The target is an RNase H type-1 domain-containing protein from Chenopodiaceae.

Target sequence: MGSLRLFQAVSKGHFAARDAVFRNSPYDSASILAEASNAVMQYQLPEAQRLDSRVANIGRNPCGEADTVLQIAGSWHKRSMTGGAAWIMKDDRLQTIHGSCLQTSGVSALQMDALACLHGIKWAATHRLHNVSIYTGSRNLVELLQGSMPLDITLLWTIQEIRGQALLLNWCCVHKVSRSQFRQAQNAAIACRAGLLTPENF

Starting nanobody, numbered sequentially along its chain: QVQLQESGGGLVQPGGSLRLSCAASGSIFSINFMGWYRQAPGKQRELVAAINTEGRIWYADSVKGRFTISRDNAKNTVYLQMNSLKPEDTAVYYCTAFTISTLSQYWGQGTQVTVSS

The two are predicted to dock like this:
Amino acid sequence: MGSLRLFQAVSKGHFAARDAVFRNSPYDSASILAEASNAVMQYQLPEAQRLDSRVANIGRNPCGEADTVLQIAGSWHKRSMTGGAAWIMKDDRLQTIHGSCLQTSGVSALQMDALACLHGIKWAATHRLHNVSIYTGSRNLVELLQGSMPLDITLLWTIQEIRGQALLLNWCCVHKVSRSQFRQAQNAAIACRAGLLTPENF
Amino acid sequence: QVQLQESGGGLVQPGGSLRLSCAASGSIFSINFMGWYRQAPGKQRELVAAINTEGRIWYADSVKGRFTISRDNAKNTVYLQMNSLKPEDTAVYYCTAFTISTLSQYWGQGTQVTVSS
Repeated sequence: MGSLRLFQAVSKGHFAARDAVFRNSPYDSASILAEASNAVMQYQLPEAQRLDSRVANIGRNPCGEADTVLQIAGSWHKRSMTGGAAWIMKDDRLQTIHGSCLQTSGVSALQMDALACLHGIKWAATHRLHNVSIYTGSRNLVELLQGSMPLDITLLWTIQEIRGQALLLNWCCVHKVSRSQFRQAQNAAIACRAGLLTPENF
Repeated sequence: QVQLQESGGGLVQPGGSLRLSCAASGSIFSINFMGWYRQAPGKQRELVAAINTEGRIWYADSVKGRFTISRDNAKNTVYLQMNSLKPEDTAVYYCTAFTISTLSQYWGQGTQVTVSS
């Protein structure tokens, strides 16, 4: 997503630098530049979102005060190709922990983070949570969801599913946070990867 | 809160054996699993072995077949029998307990295991 906008912005800069050479065909050049400029403008995220590398808005509406904060984490073991994904919500009022985990095989740590995000969003929807802030330790996941890094073919379907599921919520923002703000999900993902924690334990 | 009391570390020659013990006290009914992590100098802490309340056991590939974890439920104690020790097993070994109710991980003080070179 971000790569198309970057290509269009770079192309616009190239055309501007060569504008003096092509002034004799202004309607063709101007029409192309206007069309590319409009596409970049329509696709471009708000300036505040684009400058903040730690937040991705993946839902329909701007994010405000959340119904819940959902910690997510993945854990991946390269030699065995096994992974764990966890999505955790704390209810401080009731002193309870909610969420679940998934053990699966996979090809990267980023894939496990993406799966935790996907299953966390689905989990929130089934529990009728509509305004969701997602906390992750993965800067790469946030950048991938912003469209500011190239899609890996191994993640394409998962990212499409994340976006589709997030559009079913009222709003959804994914935040890169410090370890203390997602540590419980990290602990659960590691334990689940090891087979020591299962969905039945929740 | 969970408190963990470790014992059993020390110096041993390659091929030797050690047995680590860790007793849990406090809120022990909330413990989902107990186990052992280790940390060698300059490396990240890694899970070595763990056992949960249902008897499921996990071992790191590097210790499989040489280390055995066991649990005495009556004493709320886990043991790590370490056989055929190698110099690369040299590390500080930390007992850990994990509670599902708070998703909290508790740590012992660590015990040094040194396999002489």

Every structure and outcome here is a computed prediction, not a measurement.

## Variant 1: L103→A

Does L103→A, in the binder's CDR3, favour or disfavour binding? It is predicted to disfavour binding strongly. L103 rests against target I88, I97 and Q184, and its backbone hydrogen-bonds to target N187. With alanine, the binder has no reliable placement, probably because a methyl group cannot cover the two hydrophobic isoleucines. The starting nanobody remains the working design.

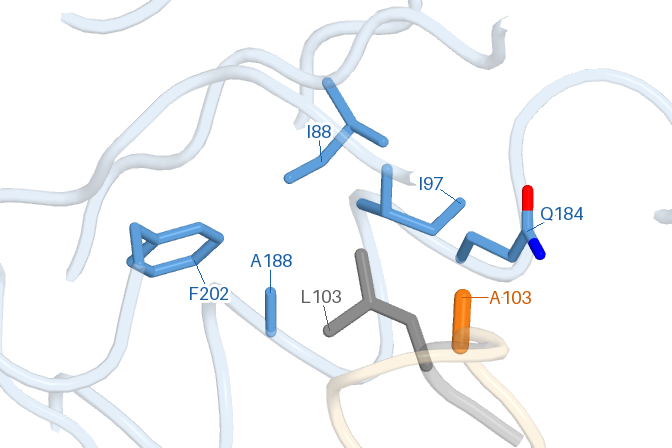
L103→A is overlaid on the earlier pose, with the old side chain gray, the new one orange, and target I88, I97, Q184, A188 and F202 blue. Each close-up shows one of several predicted models, with close polar atoms joined by dashes; some don't hold up in repeat predictions, and the text doesn't count them.

## Variant 2: F33→L

Suppose F33→L is introduced in CDR1. Is binding predicted to drop? Yes, sharply, so F33 stays. Its ring lies against target A191 and L196, whereas the leucine variant yields no convincing complex. Leucine is also hydrophobic, which suggests that this spot needs the size or flat face of a ring.

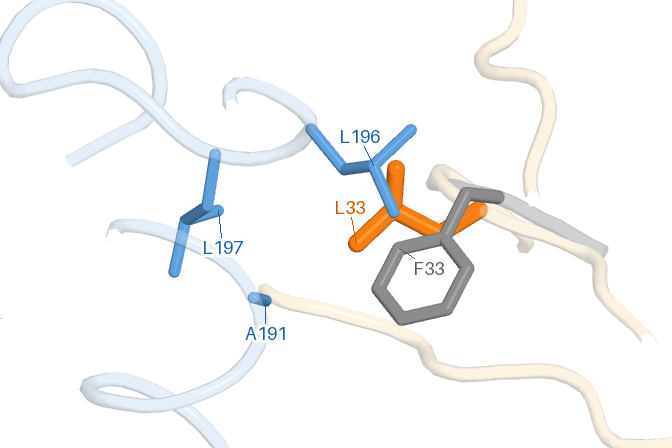
F33→L is overlaid on the earlier pose beside target A191, L196 and L197.

## Variant 3: F98→Y

Should we worry about what F98→Y in CDR3 does to binding? Yes, predicted binding is far worse, and the mutation is set aside. F98 sits against target N187 and L197, but the tyrosine variant cannot be placed with confidence. The added hydroxyl may lack room or a hydrogen-bond partner.

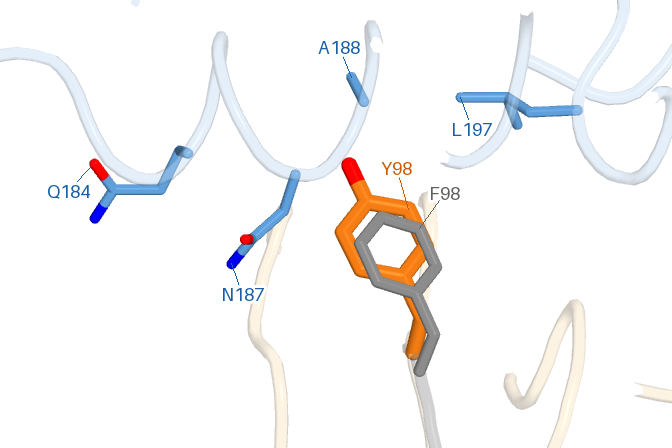
F98→Y is shown with target Q184, N187, A188 and L197.

## Variant 4: L103→M

In the model, does L103→M in CDR3 tighten or loosen the complex? It loosens it, so leucine stays. Methionine keeps the contacts with target I88, I97 and Q184 and reaches F202, while binder D61 gains a salt bridge to target R79. However, the backbone hydrogen bond to target N187 disappears. That loss, or methionine's flexibility, may outweigh the additions.

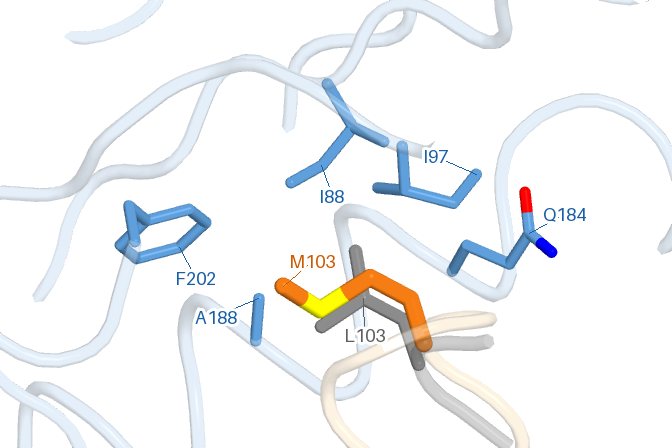
L103→M is shown among target I88, I97, Q184, A188 and F202.

## Variant 5: I51→F

Would you keep or drop I51→F in CDR2? Drop it, as predicted binding suffers badly. I51 only grazes target L196, yet with phenylalanine no dependable binding arrangement emerges. So light a contact does not explain the loss, though the larger ring might disturb the nanobody's own packing.

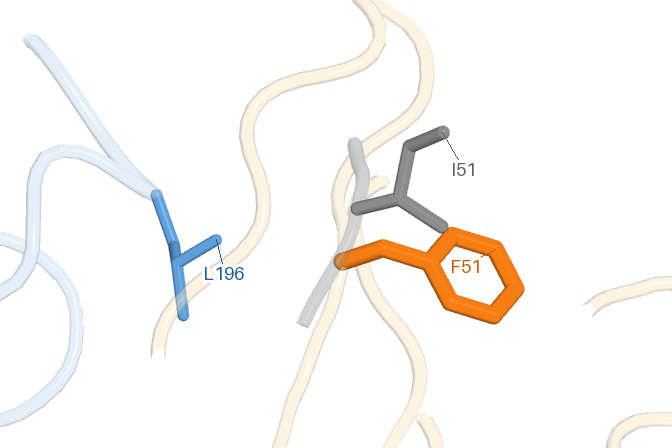
I51→F is shown near target L196.

## Variant 6: I100→Y and S101→D

Consider I100→Y with S101→D, both in CDR3. Does the pair raise, lower or preserve predicted binding? It lowers it, and neither mutation is kept. I100 nestles against target L197, N201 and F202, while tyrosine merely brushes L197 and N201. Binder position 101 skims target I97 as either serine or aspartate. Lost packing is a plausible cause, but its effect cannot be separated from that of the new charge.

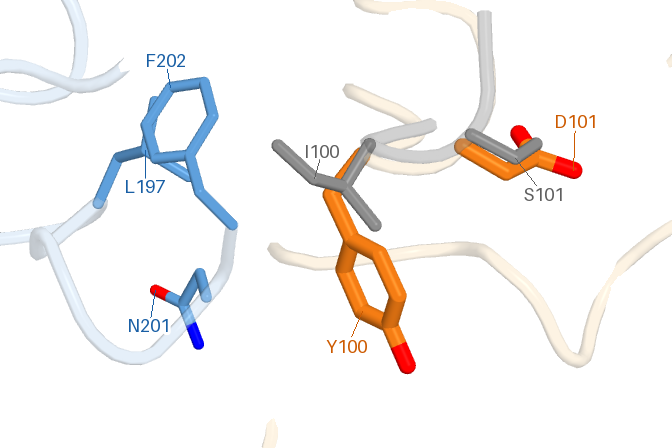
The I100→Y and S101→D variant is shown with target L197, N201 and F202.

## Variant 7: W58→E

Does W58→E in CDR2 favour or disfavour binding? It does neither, as predicted binding is about the same. Tryptophan leans on target A194, and glutamate meets both A194 and L196. Tolerance of so different a side chain suggests that the large ring is dispensable. With no clear gain, the working design retains W58.

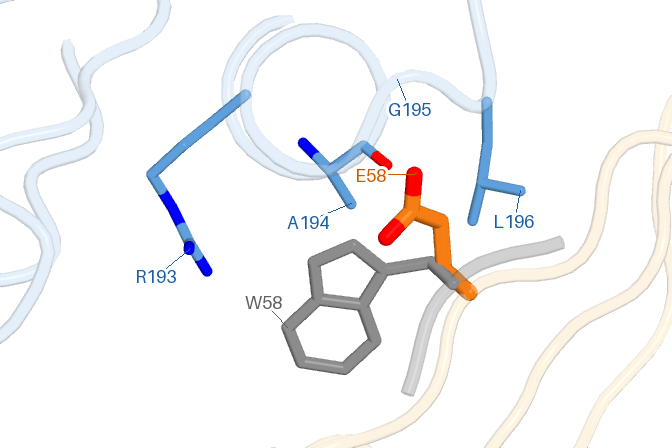
W58→E is shown beside target R193, A194, G195 and L196.

## Variant 8: L103→S

If L103→S is introduced in CDR3, is binding predicted to drop? Yes, steeply, so the mutation is discarded. Leucine covers target I88, I97 and Q184 and bonds through its backbone to N187, while serine leaves the binder's position uncertain. A small polar side chain seems poorly suited to this largely hydrophobic patch.

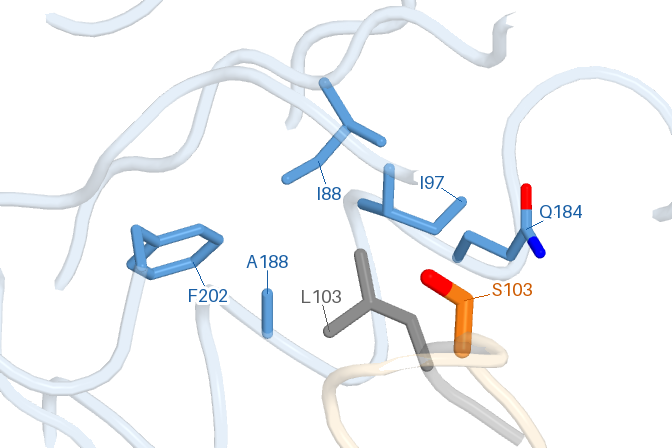
L103→S is overlaid on the earlier pose among target I88, I97, Q184, A188 and F202.

## Variant 9: N32→G

Should we worry about what N32→G in CDR1 does to binding? No, it is expected to enhance it. N32 makes only glancing contact with target L196, L197 and N201, and glycine makes no lasting contact at all. The contacts do not explain the gain, although glycine's backbone freedom might help the loop settle. G32 joins the working design.

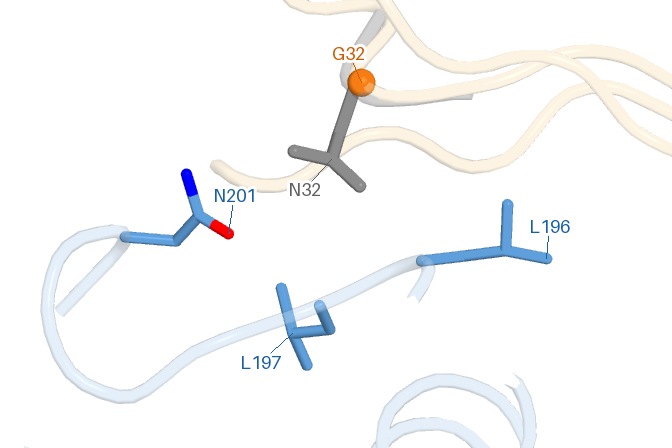
N32→G is shown near target L196, L197 and N201.

## Variant 10: L103→Y

Does L103→Y in CDR3 tighten or loosen the modelled complex? It loosens it greatly, so L103 stays. Leucine's packing against target I88, I97 and Q184 and its backbone bond to N187 give way to a complex too uncertain to interpret. The bulkier ring may be hard to accommodate with the binder's loops as they stand.

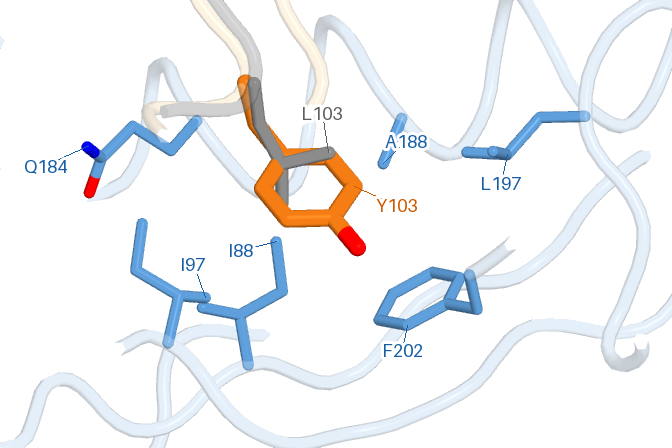
L103→Y is shown with target I88, I97, Q184, A188, L197 and F202.

## Variant 11: N52→Y and S101→Y

Would you keep or drop a variant combining N52→Y in CDR2 with S101→Y in CDR3? Drop it, since computed binding is far weaker. N52 lightly touches target G195 and L196, and S101 grazes target I97. With both tyrosines, the binder finds no trustworthy fit. Either ring might crowd the interface, but neither is tested alone.

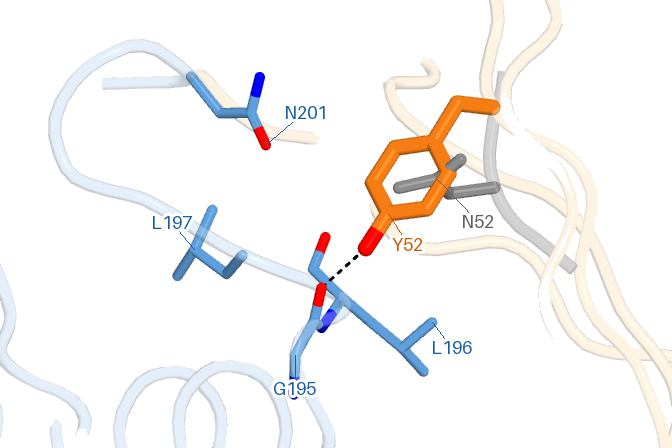
N52→Y is shown beside target G195, L196, L197 and N201.

## Variant 12: F33→Y

Consider F33→Y in CDR1. Does it raise, lower or preserve predicted binding? It raises it greatly, and Y33 joins G32 in the working design. Tyrosine keeps phenylalanine's contacts with target A191 and L196, and binder N52 now settles against L196 too. Together with the leucine result, this points to a preference for an aromatic ring. The hydroxyl may help arrange neighbouring residues, though it shows no hydrogen bond to the target.

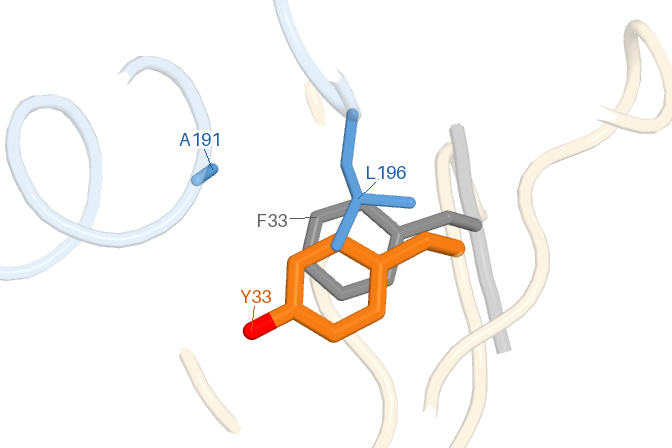
F33→Y is shown against target A191 and L196.

## Variant 13: Q105→N

Does Q105→N in CDR3 favour or disfavour binding? Neither, according to the prediction, so Q105 stays. Glutamine just reaches target N187, and the shorter asparagine holds no consistent contact. Elsewhere, binder W58 gains packing against target L196, while binder Y33 loses it against target A191. These shifts may offset each other or simply matter little.

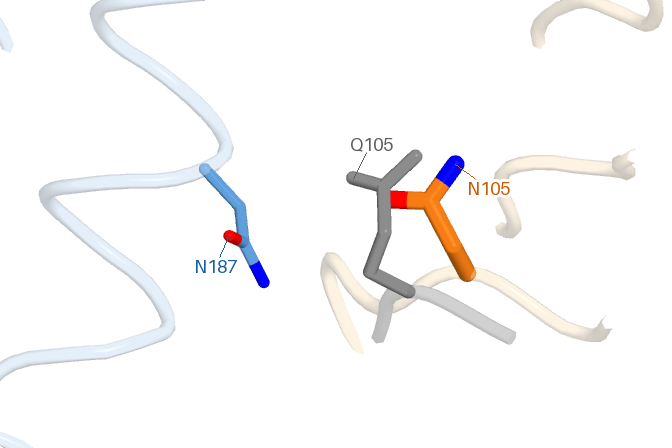
Q105→N is shown near target N187.

## Variant 14: I100→A

Suppose I100→A is made in CDR3. Is binding predicted to drop? Yes, and I100 is retained. In the working design, isoleucine lies against target L197 and N201, whereas alanine scarcely reaches L197. Since the earlier tyrosine also makes poorer contact here, a medium-sized aliphatic side chain may fit this target loop best.

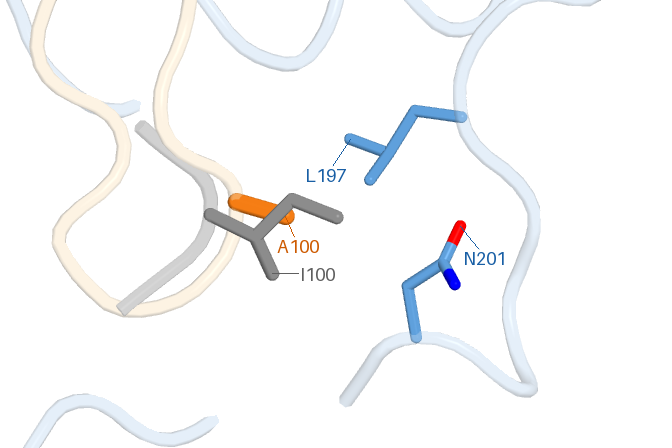
I100→A is shown beside target L197 and N201.

## Variant 15: R56→W

Should we worry about what R56→W in CDR2 does to binding? Yes, it is predicted to weaken it severely, so R56 stays. Arginine skims target G195 and L196, and tryptophan skims only L196. Nearby, binder N52 loses both its packing against target L196 and its hydrogen bond to that residue's backbone. The bulky ring may therefore act indirectly, by shifting CDR2.

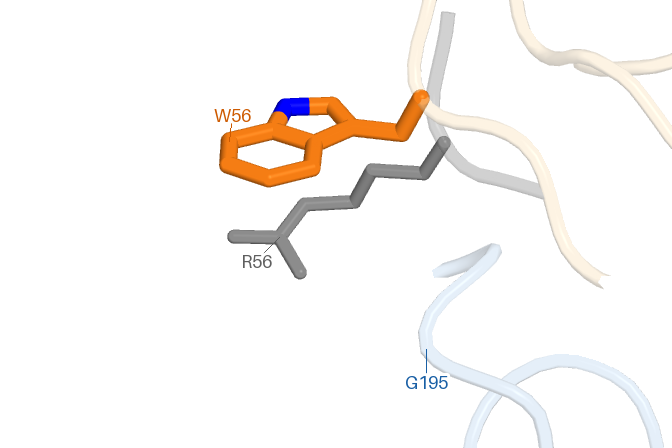
R56→W is shown near target G195.

## Variant 16: L103→V

In the model, does L103→V in CDR3 tighten or loosen the complex? It loosens it a great deal and is not adopted. Valine still meets target I88, I97 and Q184, but the backbone hydrogen bond to N187 is gone, as is the bond from binder N52 to the backbone of target L196. The shorter, β-branched side chain may reach its patch only by shifting the binder.

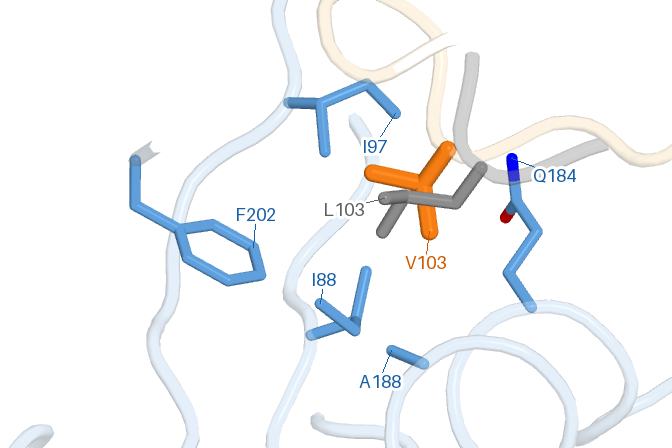
L103→V is shown among target I88, I97, Q184, A188 and F202.

## Variant 17: G32→N and L103→Y

Would you keep or drop a variant combining G32→N in CDR1 with L103→Y in CDR3? Keep it: predicted binding improves, and both mutations enter the working design. Where glycine has no stable contact, the restored N32 hydrogen-bonds to the backbone of target L196. Y103 preserves leucine's contacts with target I88, I97 and Q184 and the backbone bond to N187, and adds F202. Binder F98 gains packing against target A188, while binder I100 loses it against target N201.

Neither mutation can take the credit alone. L103→Y fares very badly alongside G32 and F33, so its effect appears to depend on N32, Y33 or both.

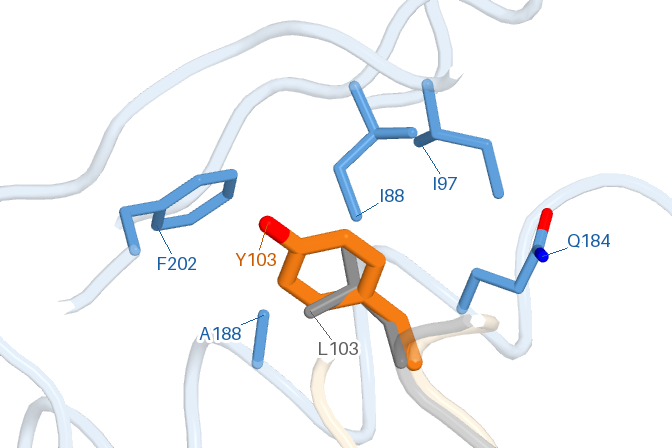
L103→Y is shown among target I88, I97, Q184, A188 and F202.

## Variant 18: A50→W

Consider A50→W in CDR2. Does it raise, lower or preserve predicted binding? It lowers it drastically, so A50 stays. Alanine's methyl group already sits against target L196, and the tryptophan variant gives no credible bound arrangement. There is probably too little space for an indole ring.

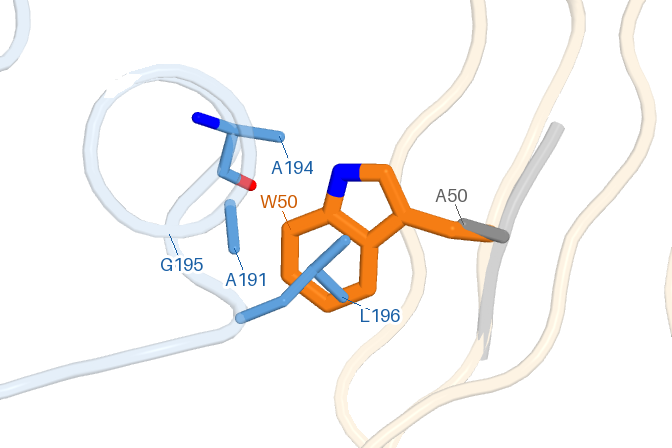
A50→W is overlaid on the earlier pose beside target A191, A194, G195 and L196.

## What this target wants from a binder

The best design overall is variant 17, which is predicted to bind far better than the starting nanobody. Because position 32 returns to asparagine, it differs from the start only by F33→Y and L103→Y.

Its sequence: QVQLQESGGGLVQPGGSLRLSCAASGSIFSINYMGWYRQAPGKQRELVAAINTEGRIWYADSVKGRFTISRDNAKNTVYLQMNSLKPEDTAVYYCTAFTISTYSQYWGQGTQVTVSS

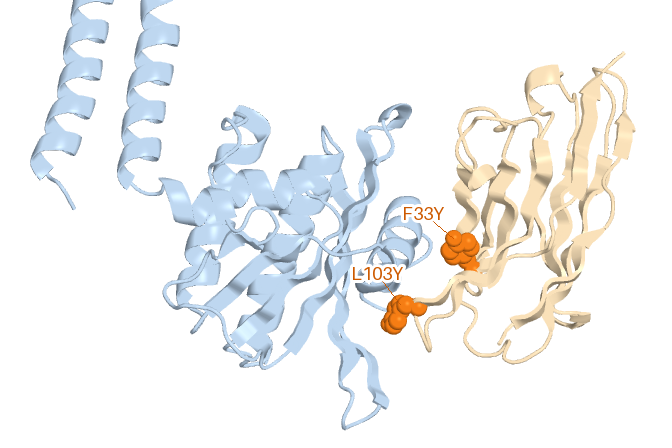
The whole final complex is shown with the target pale blue, the binder pale orange, and the F33→Y and L103→Y side chains as orange spheres.

The predictions favour a close fit around target L196. On the binder, that means an aromatic ring at 33, preferably tyrosine, a small residue at 50, and asparagines at 32 and 52 that can hydrogen-bond to the target backbone.

In CDR3, they favour phenylalanine at 98 against target N187, A188, A191 and L197, and isoleucine over alanine at 100. Binder position 103 needs a sizeable, largely hydrophobic side chain over target I88 and I97: leucine, or tyrosine when N32 and Y33 are present. The backbones of binder residues 102 and 103 add hydrogen bonds to target Q184 and N187, respectively. Binder positions 58 and 105 tolerate the mutations tried.

The predictions argue against alanine, serine, valine or methionine at binder position 103, leucine at 33 and tyrosine at 98. They also disfavour large rings at 50, 51 or 56 and paired tyrosines at 52 and 101, so a light contact with this target should not be read as spare room.